An arginine stands at the heart of this site, on a strand it shares with a glutamine, a valine and two phenylalanines. The target is a DUF3892 domain-containing protein from Chloroflexota, and the binder is a nanobody, numbered sequentially along its chain. Binding was judged from predicted complexes, so every structure and outcome here was computed and none measured.

Target sequence: MGTKKLDGLVEAVRYGPDGDIVAVRMYERRGPTYSDSKIISREELVKRLKKGQTIVAGERKMYLASTFQVRFPIRLAGEKGREKLVTTQETPPPHDQLDGVPVF

Starting nanobody: EVQLVESGGGLVQAGGSLRLSCAASGSTFRINAMGWYRQAPGKQRVVVASIDSDGVTLYSNSVKGRFTISRDNAKNTVYLQMNSLKPEDTAVYYCWLILDNLTLYWGQGTQVTVSS

Predicted complex (target, then binder):
Amino acid sequence: MGTKKLDGLVEAVRYGPDGDIVAVRMYERRGPTYSDSKIISREELVKRLKKGQTIVAGERKMYLASTFQVRFPIRLAGEKGREKLVTTQETPPPHDQLDGVPVF
Amino acid sequence: EVQLVESGGGLVQAGGSLRLSCAASGSTFRINAMGWYRQAPGKQRVVVASIDSDGVTLYSNSVKGRFTISRDNAKNTVYLQMNSLKPEDTAVYYCWLILDNLTLYWGQGTQVTVSS
């Protein structure tokens, strides 16, 4: 049995013309609290996931400051150098696919 | 500190069903989301289902339509109804939960074995 604080929460995603993610908007853990939302590149998101960070898809709750709703984890799928960013896909899709995450 | 108690695993023939349960206790924070992940021998863990505090569910594509996640908020318990089981569903199943303070907890796991 174990425990860990989440490292980040992605609330929105932007896809580029080739179908892969170009950026996400996410909140980051800073000690016991979370930052304001920031735009993070695909490259940086992948780097954090490879470092073992726990990053989820979710949203900020409108009624309570600093309160979030977690939806589903974000992970890398596929072979090294060809990984895709996914939520629900067990096998790698042709392009990044964060099902359930709003586009911005 | 949160305590998680998992139950319901076992051996079942392909096509059969199992119901997993996981009871949570010991938290003063509300439970934000609960779910299940599984890990087969030699494989990475995969989250198979989640249910949030609004009752919204998400499933991995490999189990969608066969597994149903539910929660009983009065008992702080999450269930996974597993129907139409296949040998590839063989794994250790772990319950997990996330509290409103964004702390993740996971249990010790329960073995599910599906024979052909």

At the start, the nanobody's CDR1 and CDR2 met that strand around target Arg71, its CDR3 paired with the target's N-terminal strand, and its framework reached target Glu90. Each variant was made from, and compared with, the parent, the leading design at that point.

## Variant 1: positions 103 and 104

The first substitutions were Thr103 to Asp and Leu104 to Tyr, in CDR3. Thr103 had grazed the target's N-terminal strand, while Leu104 hydrogen-bonded through its backbone to target Thr3 and Lys4.

The binder's predicted grip loosened, and the parent stayed. Asp103 formed a salt bridge with target Lys5, and Tyr104 kept the backbone bonds while leaning on target Lys4 and Thr54. Losses elsewhere, including binder Ile98 against target Leu6, may have outweighed these gains.

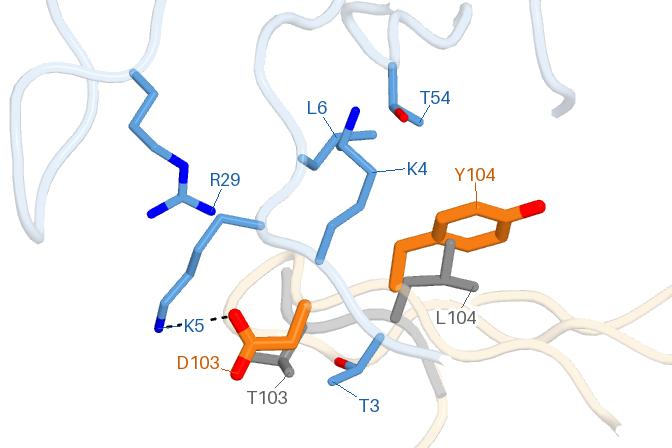
Thr103 to Asp and Leu104 to Tyr near target Lys4, Lys5 and Thr54, with old side chains gray, new ones orange and target residues blue. In every panel, a dashed line is a polar contact in that particular model; the text counts only contacts that most of the models share.

## Variant 2: positions 56 and 102

This variant combined Val56 to Ala in CDR2 with Leu102 to Phe in CDR3. Val56 had brushed target Arg71. Leu102 had nestled against target Leu6, Tyr34 and Phe68, sharing a backbone hydrogen bond with Leu6.

The binder was expected to bind far less tightly, and both were dropped. Phe102 kept the same partners, but binder Asp54 lost its salt bridge to target Arg71. The larger ring may have shifted the fit, though Ala56 could also be responsible.

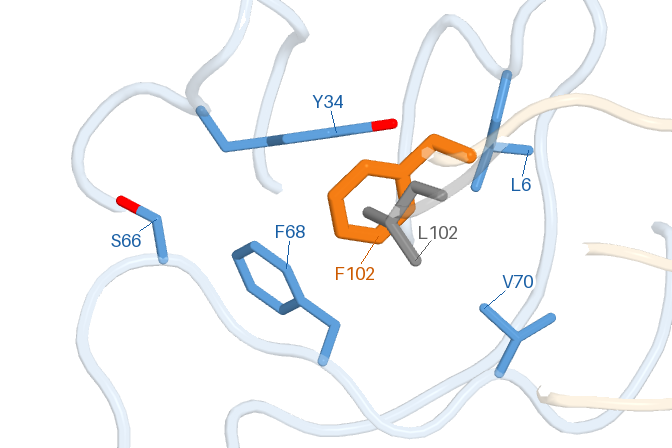
Leu102 to Phe beside target Leu6, Tyr34 and Phe68.

## Variant 3: positions 59 and 105

Next came Tyr59 to Gln in CDR2 and Tyr105 to Ser in CDR3. Tyr59 had only skimmed target Thr88, and Tyr105 had rested on target Thr3.

The modelled complex seemed about as tightly bound, so the parent remained. Gln59 stayed peripheral, and Ser105 hydrogen-bonded to target Thr3. Neither ring appeared essential.

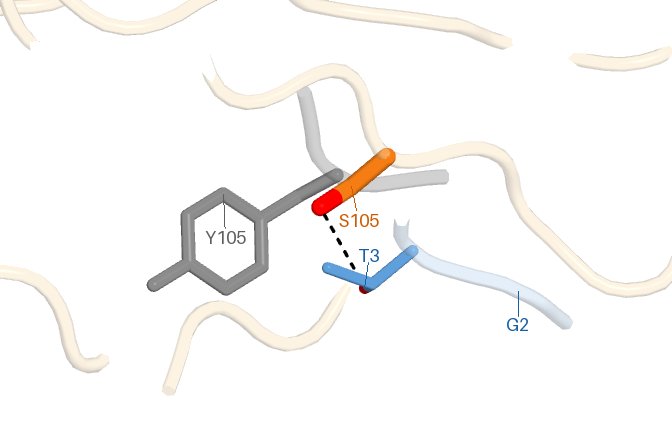
Tyr105 to Ser beside target Gly2 and Thr3.

## Variant 4: positions 102 and 105

Leu102 to Gly removed the side chain lying against target Leu6, Tyr34 and Phe68, while Tyr105 to Phe took the hydroxyl from the ring on target Thr3.

The complex was predicted to form far less readily, and the pair was discarded. No reliable binding arrangement emerged, so there were no contacts to interpret. Glycine's flexibility might have unsettled CDR3, but that was not tested alone.

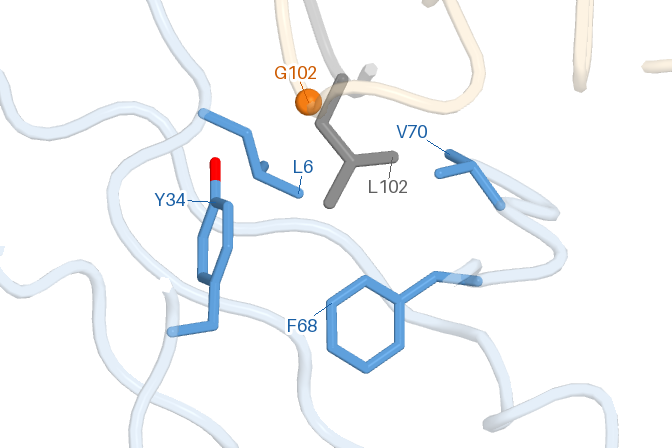
Leu102 to Gly, shown with target Leu6, Tyr34 and Phe68.

## Variant 5: position 50

The lone substitution was Ser50 to Thr in CDR2. The serine had hydrogen-bonded to the backbone of target Arg71 and touched target Phe72.

The prediction was a probable improvement, and this variant became the parent. Thr50 kept the contact with target Phe72 but lost the hydrogen bond. Its extra methyl group may have fitted the aromatic ring more snugly.

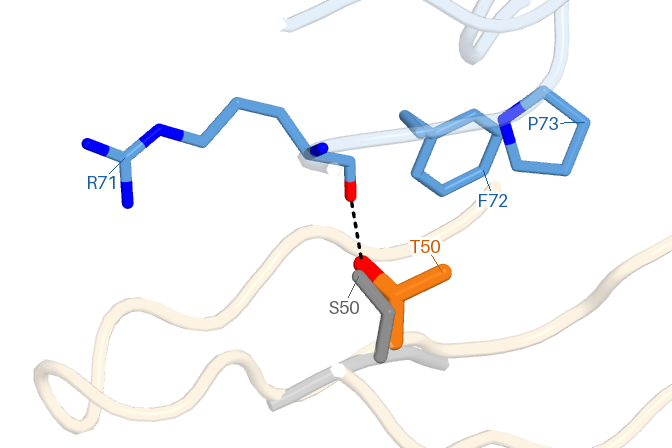
Ser50 to Thr near target Arg71, Phe72 and Pro73.

## Variant 6: positions 53 and 105

The binder was altered by Ser53 to Asn in CDR2 and Tyr105 to Thr. Ser53 had hydrogen-bonded to target Gln69, and Tyr105 had lain against target Thr3.

Its computed grip was essentially unchanged, and neither was kept. Asn53 lost the bond to target Gln69, while Thr105 made one to target Thr3, as serine had. Polar gains and losses may have cancelled.

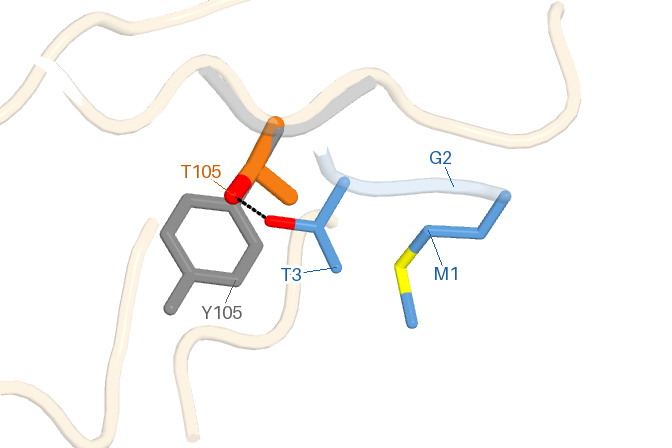
Tyr105 to Thr near target Met1, Gly2 and Thr3.

## Variant 7: positions 50 and 59

Thr50 to Ile was paired with Tyr59 to Gly. Thr50 had sat against target Phe72, and Tyr59 at the fringe of target Thr88.

Weaker binding was expected, and the parent stood. Ile50 reached target Pro73 as well as Phe72, but binder Asp54 lost its salt bridge to target Arg71. Either added bulk or a more flexible backbone could have disturbed CDR2.

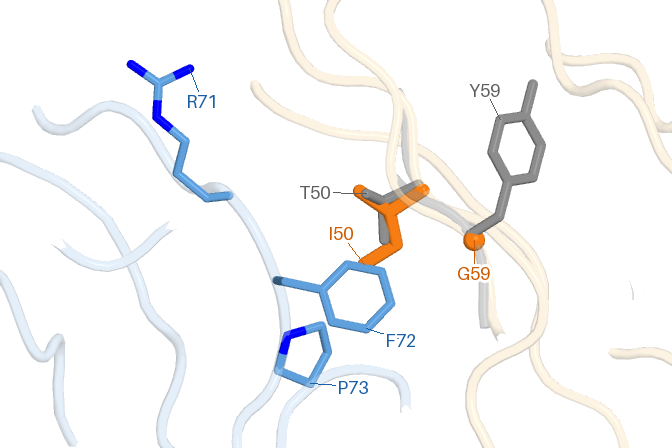
Thr50 to Ile and Tyr59 to Gly, with target Arg71, Phe72 and Pro73.

## Variant 8: position 32

Asn32 to Asp changed CDR1 alone. The asparagine had hydrogen-bonded to target Gln69 and to the backbone of target Phe68 and Val70.

The modelled complex seemed far more loosely bound, and the substitution was rejected. Asp32 kept only the hydrogen bond to target Val70, and CDR2 lost contacts with target Arg71. Asparagine's amide both donates and accepts hydrogen bonds, whereas charged aspartate only accepts, which probably suited this stretch of backbone poorly.

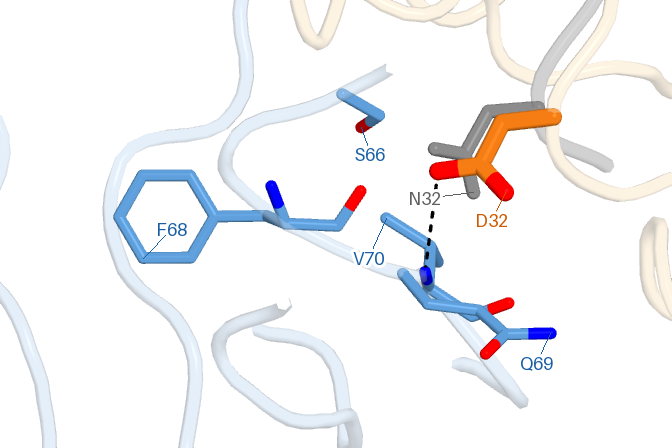
Asn32 to Asp beside target Phe68, Gln69 and Val70.

## Variant 9: positions 56 and 101

Here the substitutions were Val56 to Arg and, in CDR3, Asn101 to Asp. Val56 had made slight contact with target Arg71, and Asn101 a backbone hydrogen bond to target Lys5.

The complex was predicted to form more readily, and both passed into the new parent. Arg56 formed a salt bridge with target Glu59 and lay against target Arg71 despite their like charges, while binder Asp54 lost its bridge to that arginine. Asp101 kept the backbone bond. The longer reach of Arg56 was a plausible, unproven source of the gain.

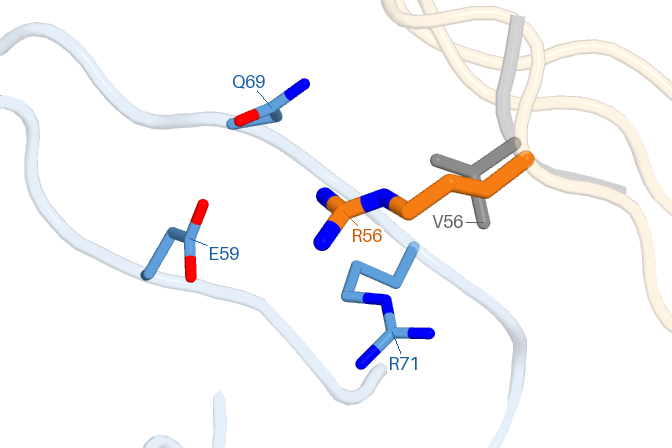
Val56 to Arg among target Glu59, Gln69 and Arg71.

## Variant 10: positions 98 and 105

Ile98 to Pro and Tyr105 to Leu both fell in CDR3, where the old residues had touched target Val70 and Thr3, respectively.

The model indicated a probable impairment, so neither was retained. Pro98 still met target Val70, and Leu105 turned to target Met1, but binder Asn32 lost its bonds to the target backbone. Proline's rigidity may have displaced the neighboring CDR1.

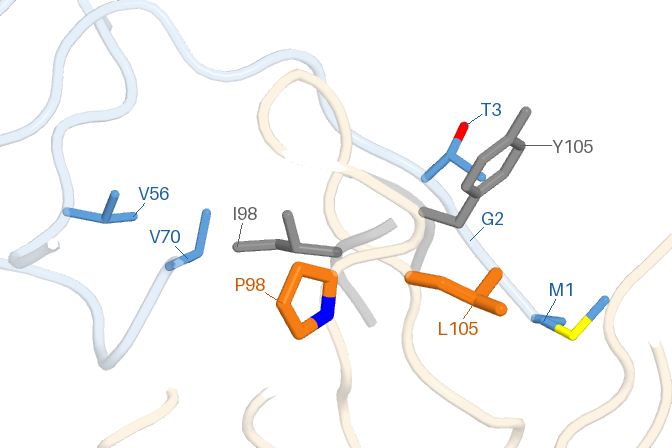
Ile98 to Pro and Tyr105 to Leu, with target Met1, Thr3 and Val70.

## Variant 11: position 54

Asp54 to Glu lengthened a CDR2 side chain that, in this parent, had hydrogen-bonded to target Gln69.

The predicted grip stayed about the same, as did the parent. Glu54 traded that bond for a salt bridge with target Lys61, but also approached target Glu59. Attraction and repulsion probably offset each other.

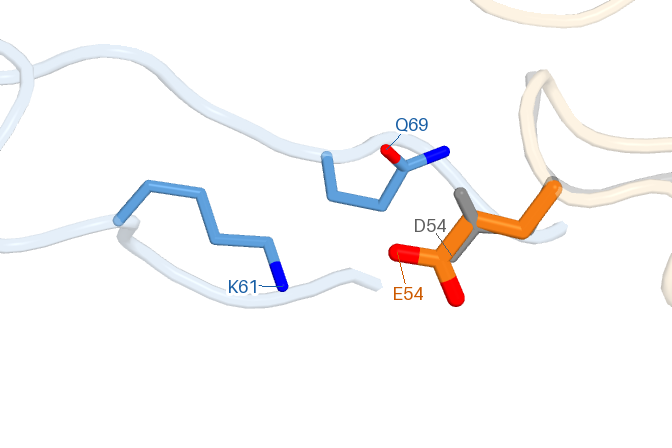
Asp54 to Glu near target Lys61 and Gln69.

## Variant 12: position 50

Thr50 to Ile was now tried alone, again replacing the threonine against target Phe72.

The binder was expected to bind less tightly, and Thr50 stayed. Ile50 still touched target Phe72, but binder Ala33 lost contact with target Val70. Since threonine had outdone both serine and isoleucine, the position seemed to suit a small branched side chain, perhaps helped by its hydroxyl.

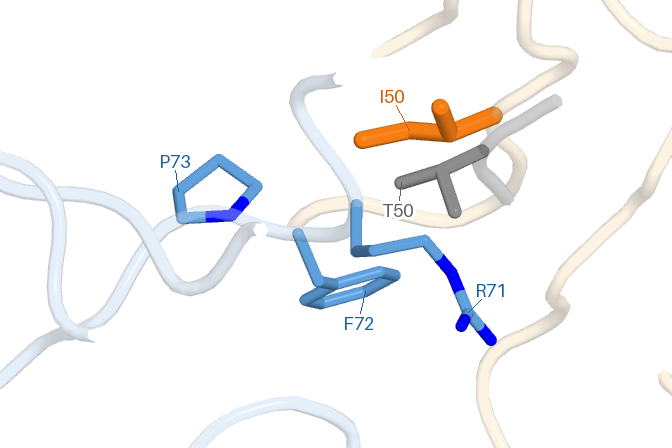
Thr50 to Ile beside target Arg71, Phe72 and Pro73.

## Variant 13: positions 59 and 102

Tyr59 to Asn accompanied Leu102 to Asp. Tyr59 had hardly engaged target Thr88, whereas Leu102 had lain among target Leu6, Tyr34 and Phe68.

The computed complex seemed much looser, and both were dropped. Asn59 remained marginal. Asp102 left target Phe68, gaining a salt bridge with target Arg29 and a hydrogen bond to target Tyr34. These may not have repaid the cost of stripping water from a charge in largely nonpolar surroundings.

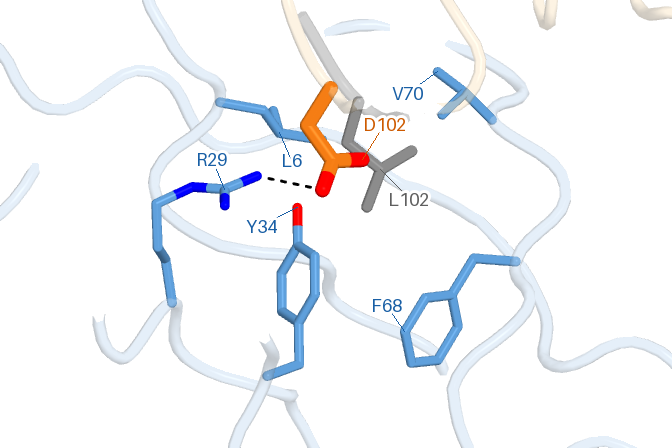
Leu102 to Asp among target Leu6, Arg29, Tyr34 and Phe68.

## Variant 14: positions 56 and 104

This variant carried Arg56 to Asn and Leu104 to Met. Arg56 had bridged to target Glu59, and the Leu104 backbone had bonded to target Thr3 and Lys4.

The complex was predicted to form about as readily, and the parent was kept. Asn56 lost the bridge, but binder Asp54 regained its own with target Arg71. Met104 preserved the backbone bonds and reached target Leu6. The Arg56 bridge therefore looked replaceable.

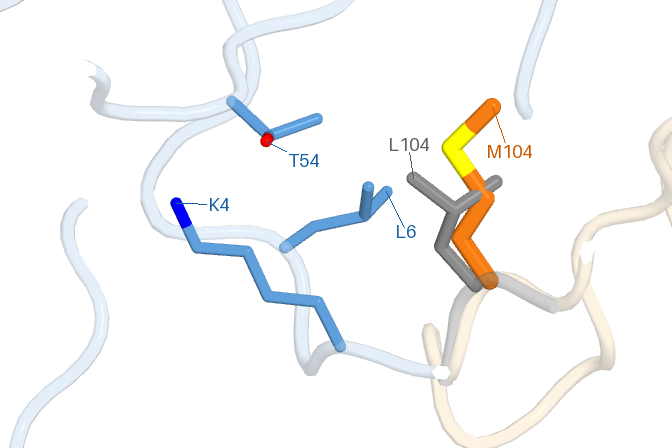
Leu104 to Met near target Lys4, Leu6 and Thr54.

## Variant 15: positions 58 and 102

Leu58 to Tyr in CDR2 came with Leu102 to Asn. Leu58 had touched target Phe72 and Thr88, and Leu102 target Leu6, Tyr34 and Phe68.

The forecast was a probable impairment, and both leucines stayed. Asn102 kept the same neighbors. Tyr58 hydrogen-bonded to target Arg71 and may have crowded binder Arg56, which lost its packing there.

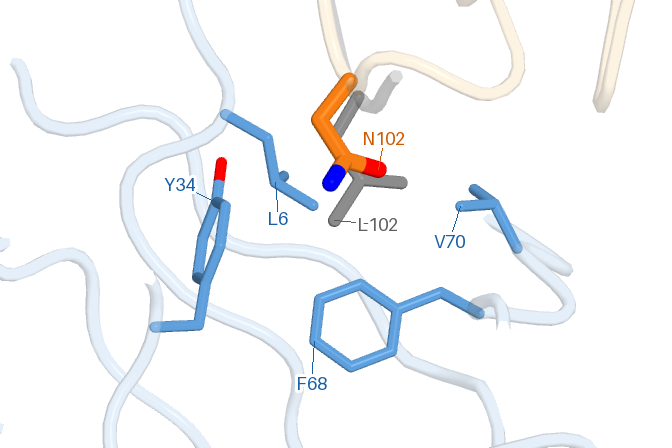
Leu102 to Asn beside target Leu6, Tyr34 and Phe68.

## Variant 16: positions 56 and 103

Arg56 to Val restored the starting residue, alongside Thr103 to Ser. Arg56 had engaged target Glu59 and Arg71, while Thr103 had only brushed the target's N-terminal strand.

The modelled grip weakened, leaving the parent in place. Val56 found no lasting partner and Ser103 remained marginal. Although binder Asp54 again bridged to target Arg71, the result suggested that Arg56 had been contributing.

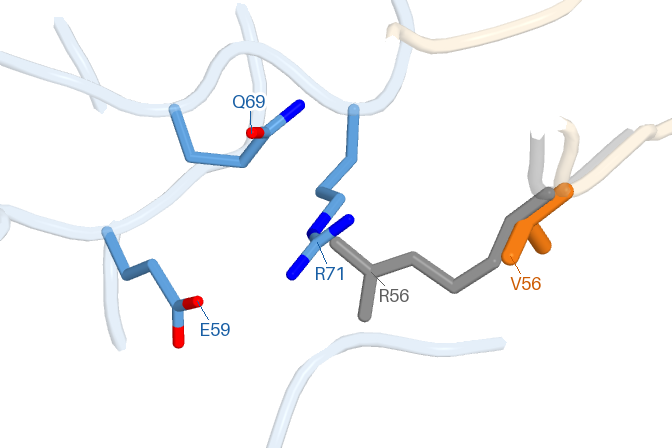
Arg56 to Val near target Glu59, Gln69 and Arg71.

## Variant 17: positions 32 and 101

Asn32 to Ile was combined with Asp101 to Gln. Asn32 had bonded to the backbone of target Phe68 and Val70, and the Asp101 backbone to target Lys5.

Looser binding was expected, and neither was adopted. Ile32 leaned on target Phe68, and Gln101 made only glancing contacts. Isoleucine's side chain cannot hydrogen-bond, so the result fitted a preference for the amide at position 32, although Gln101 may have shared the blame.

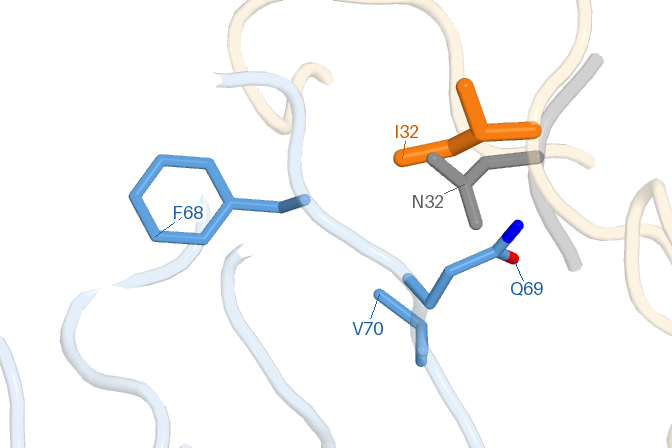
Asn32 to Ile beside target Phe68, Gln69 and Val70.

## Variant 18: positions 102 and 103

Leu102 to Ser and Thr103 to Tyr changed adjacent residues. Leu102 had pressed against target Leu6, Tyr34 and Phe68, and Thr103 had lightly met target Thr3, Lys4 and Lys5.

The predicted complex seemed more tightly bound, and this variant became the parent. Ser102 kept the backbone bond to target Leu6 and hydrogen-bonded to target Arg29, while Tyr103 lay along target Lys5. In CDR1, binder Arg30 gained a bond to the target Phe68 backbone. Leucine was thus dispensable in this pairing, perhaps because the loops resettled, but neither substitution could be credited alone.

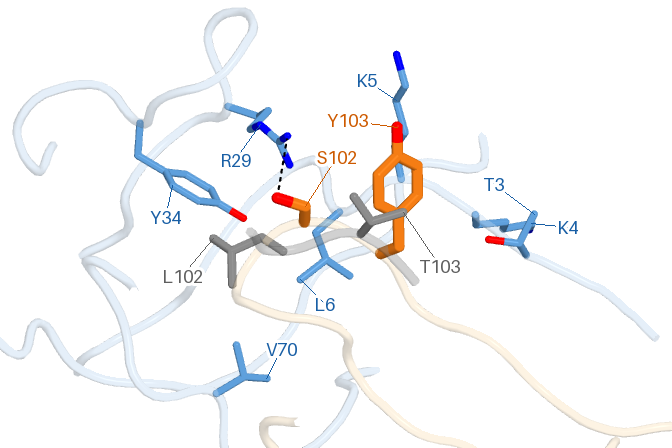
Leu102 to Ser and Thr103 to Tyr near target Lys5, Leu6, Arg29 and Tyr34.

## Variant 19: positions 56 and 100

Arg56 to Gly was joined by Asp100 to Gln in CDR3. Arg56 had engaged target Glu59, Gln69 and Arg71, while Asp100 had grazed target Val70.

The complex was predicted to form far less readily, and the parent was retained. Neither new residue held a lasting contact, and binder Arg30 and Ala33 lost theirs with target Phe68 and Arg71. Removing the long side chain probably cost support around that strand, though Gln100 may have contributed.

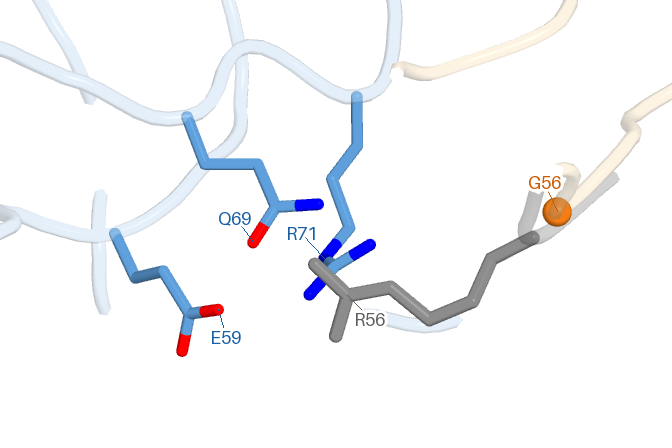
Arg56 to Gly near target Glu59, Gln69 and Arg71.

## What the target wants

The best design was variant 18, carrying Ser50 to Thr, Val56 to Arg, Asn101 to Asp, Leu102 to Ser and Thr103 to Tyr. Its interface was confidently modelled, and it was predicted to bind far better than the starting nanobody.

Final nanobody: EVQLVESGGGLVQAGGSLRLSCAASGSTFRINAMGWYRQAPGKQRVVVATIDSDGRTLYSNSVKGRFTISRDNAKNTVYLQMNSLKPEDTAVYYCWLILDDSYLYWGQGTQVTVSS

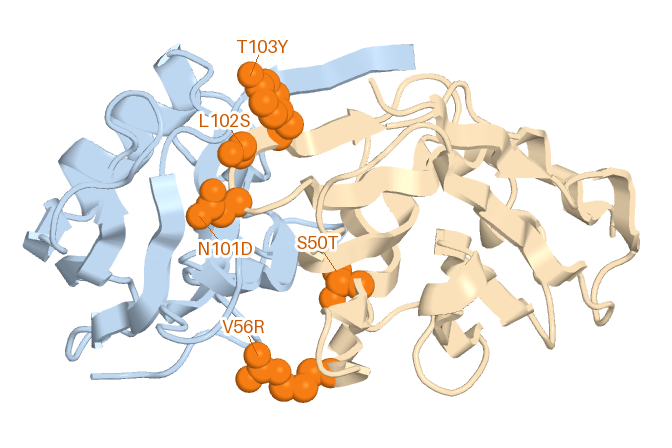
The final complex, with the target pale blue, the binder pale orange and side chains that differ from the start as orange spheres.

Along the target strand from Phe68 to Phe72, the predictions favored an amide at binder position 32 to bond with the backbone, and threonine at position 50 against Phe72. Binder Asp52 paired with target Arg71, and the long Arg56 reached target Glu59, although asparagine served comparably alongside Met104.

At the target's N-terminal strand, the favored design kept backbone pairing through binder positions 102, 104 and 106, with a small polar Ser102 and an aromatic Tyr103 taken together. Position 105 tolerated small hydroxyl side chains. Framework Arg38, Ser60 and Ser62 held target Glu90 throughout the favored endpoints, starting and final, but were never varied.

The predictions argued against aspartate at binder position 32 and isoleucine at 50. Less certainly, because they came in pairs, they disfavored isoleucine at 32, glycine, alanine or valine at 56, proline at 98, and glycine, phenylalanine, aspartate or asparagine at 102. A new salt bridge was not enough by itself: it had to be weighed against the contacts lost around it.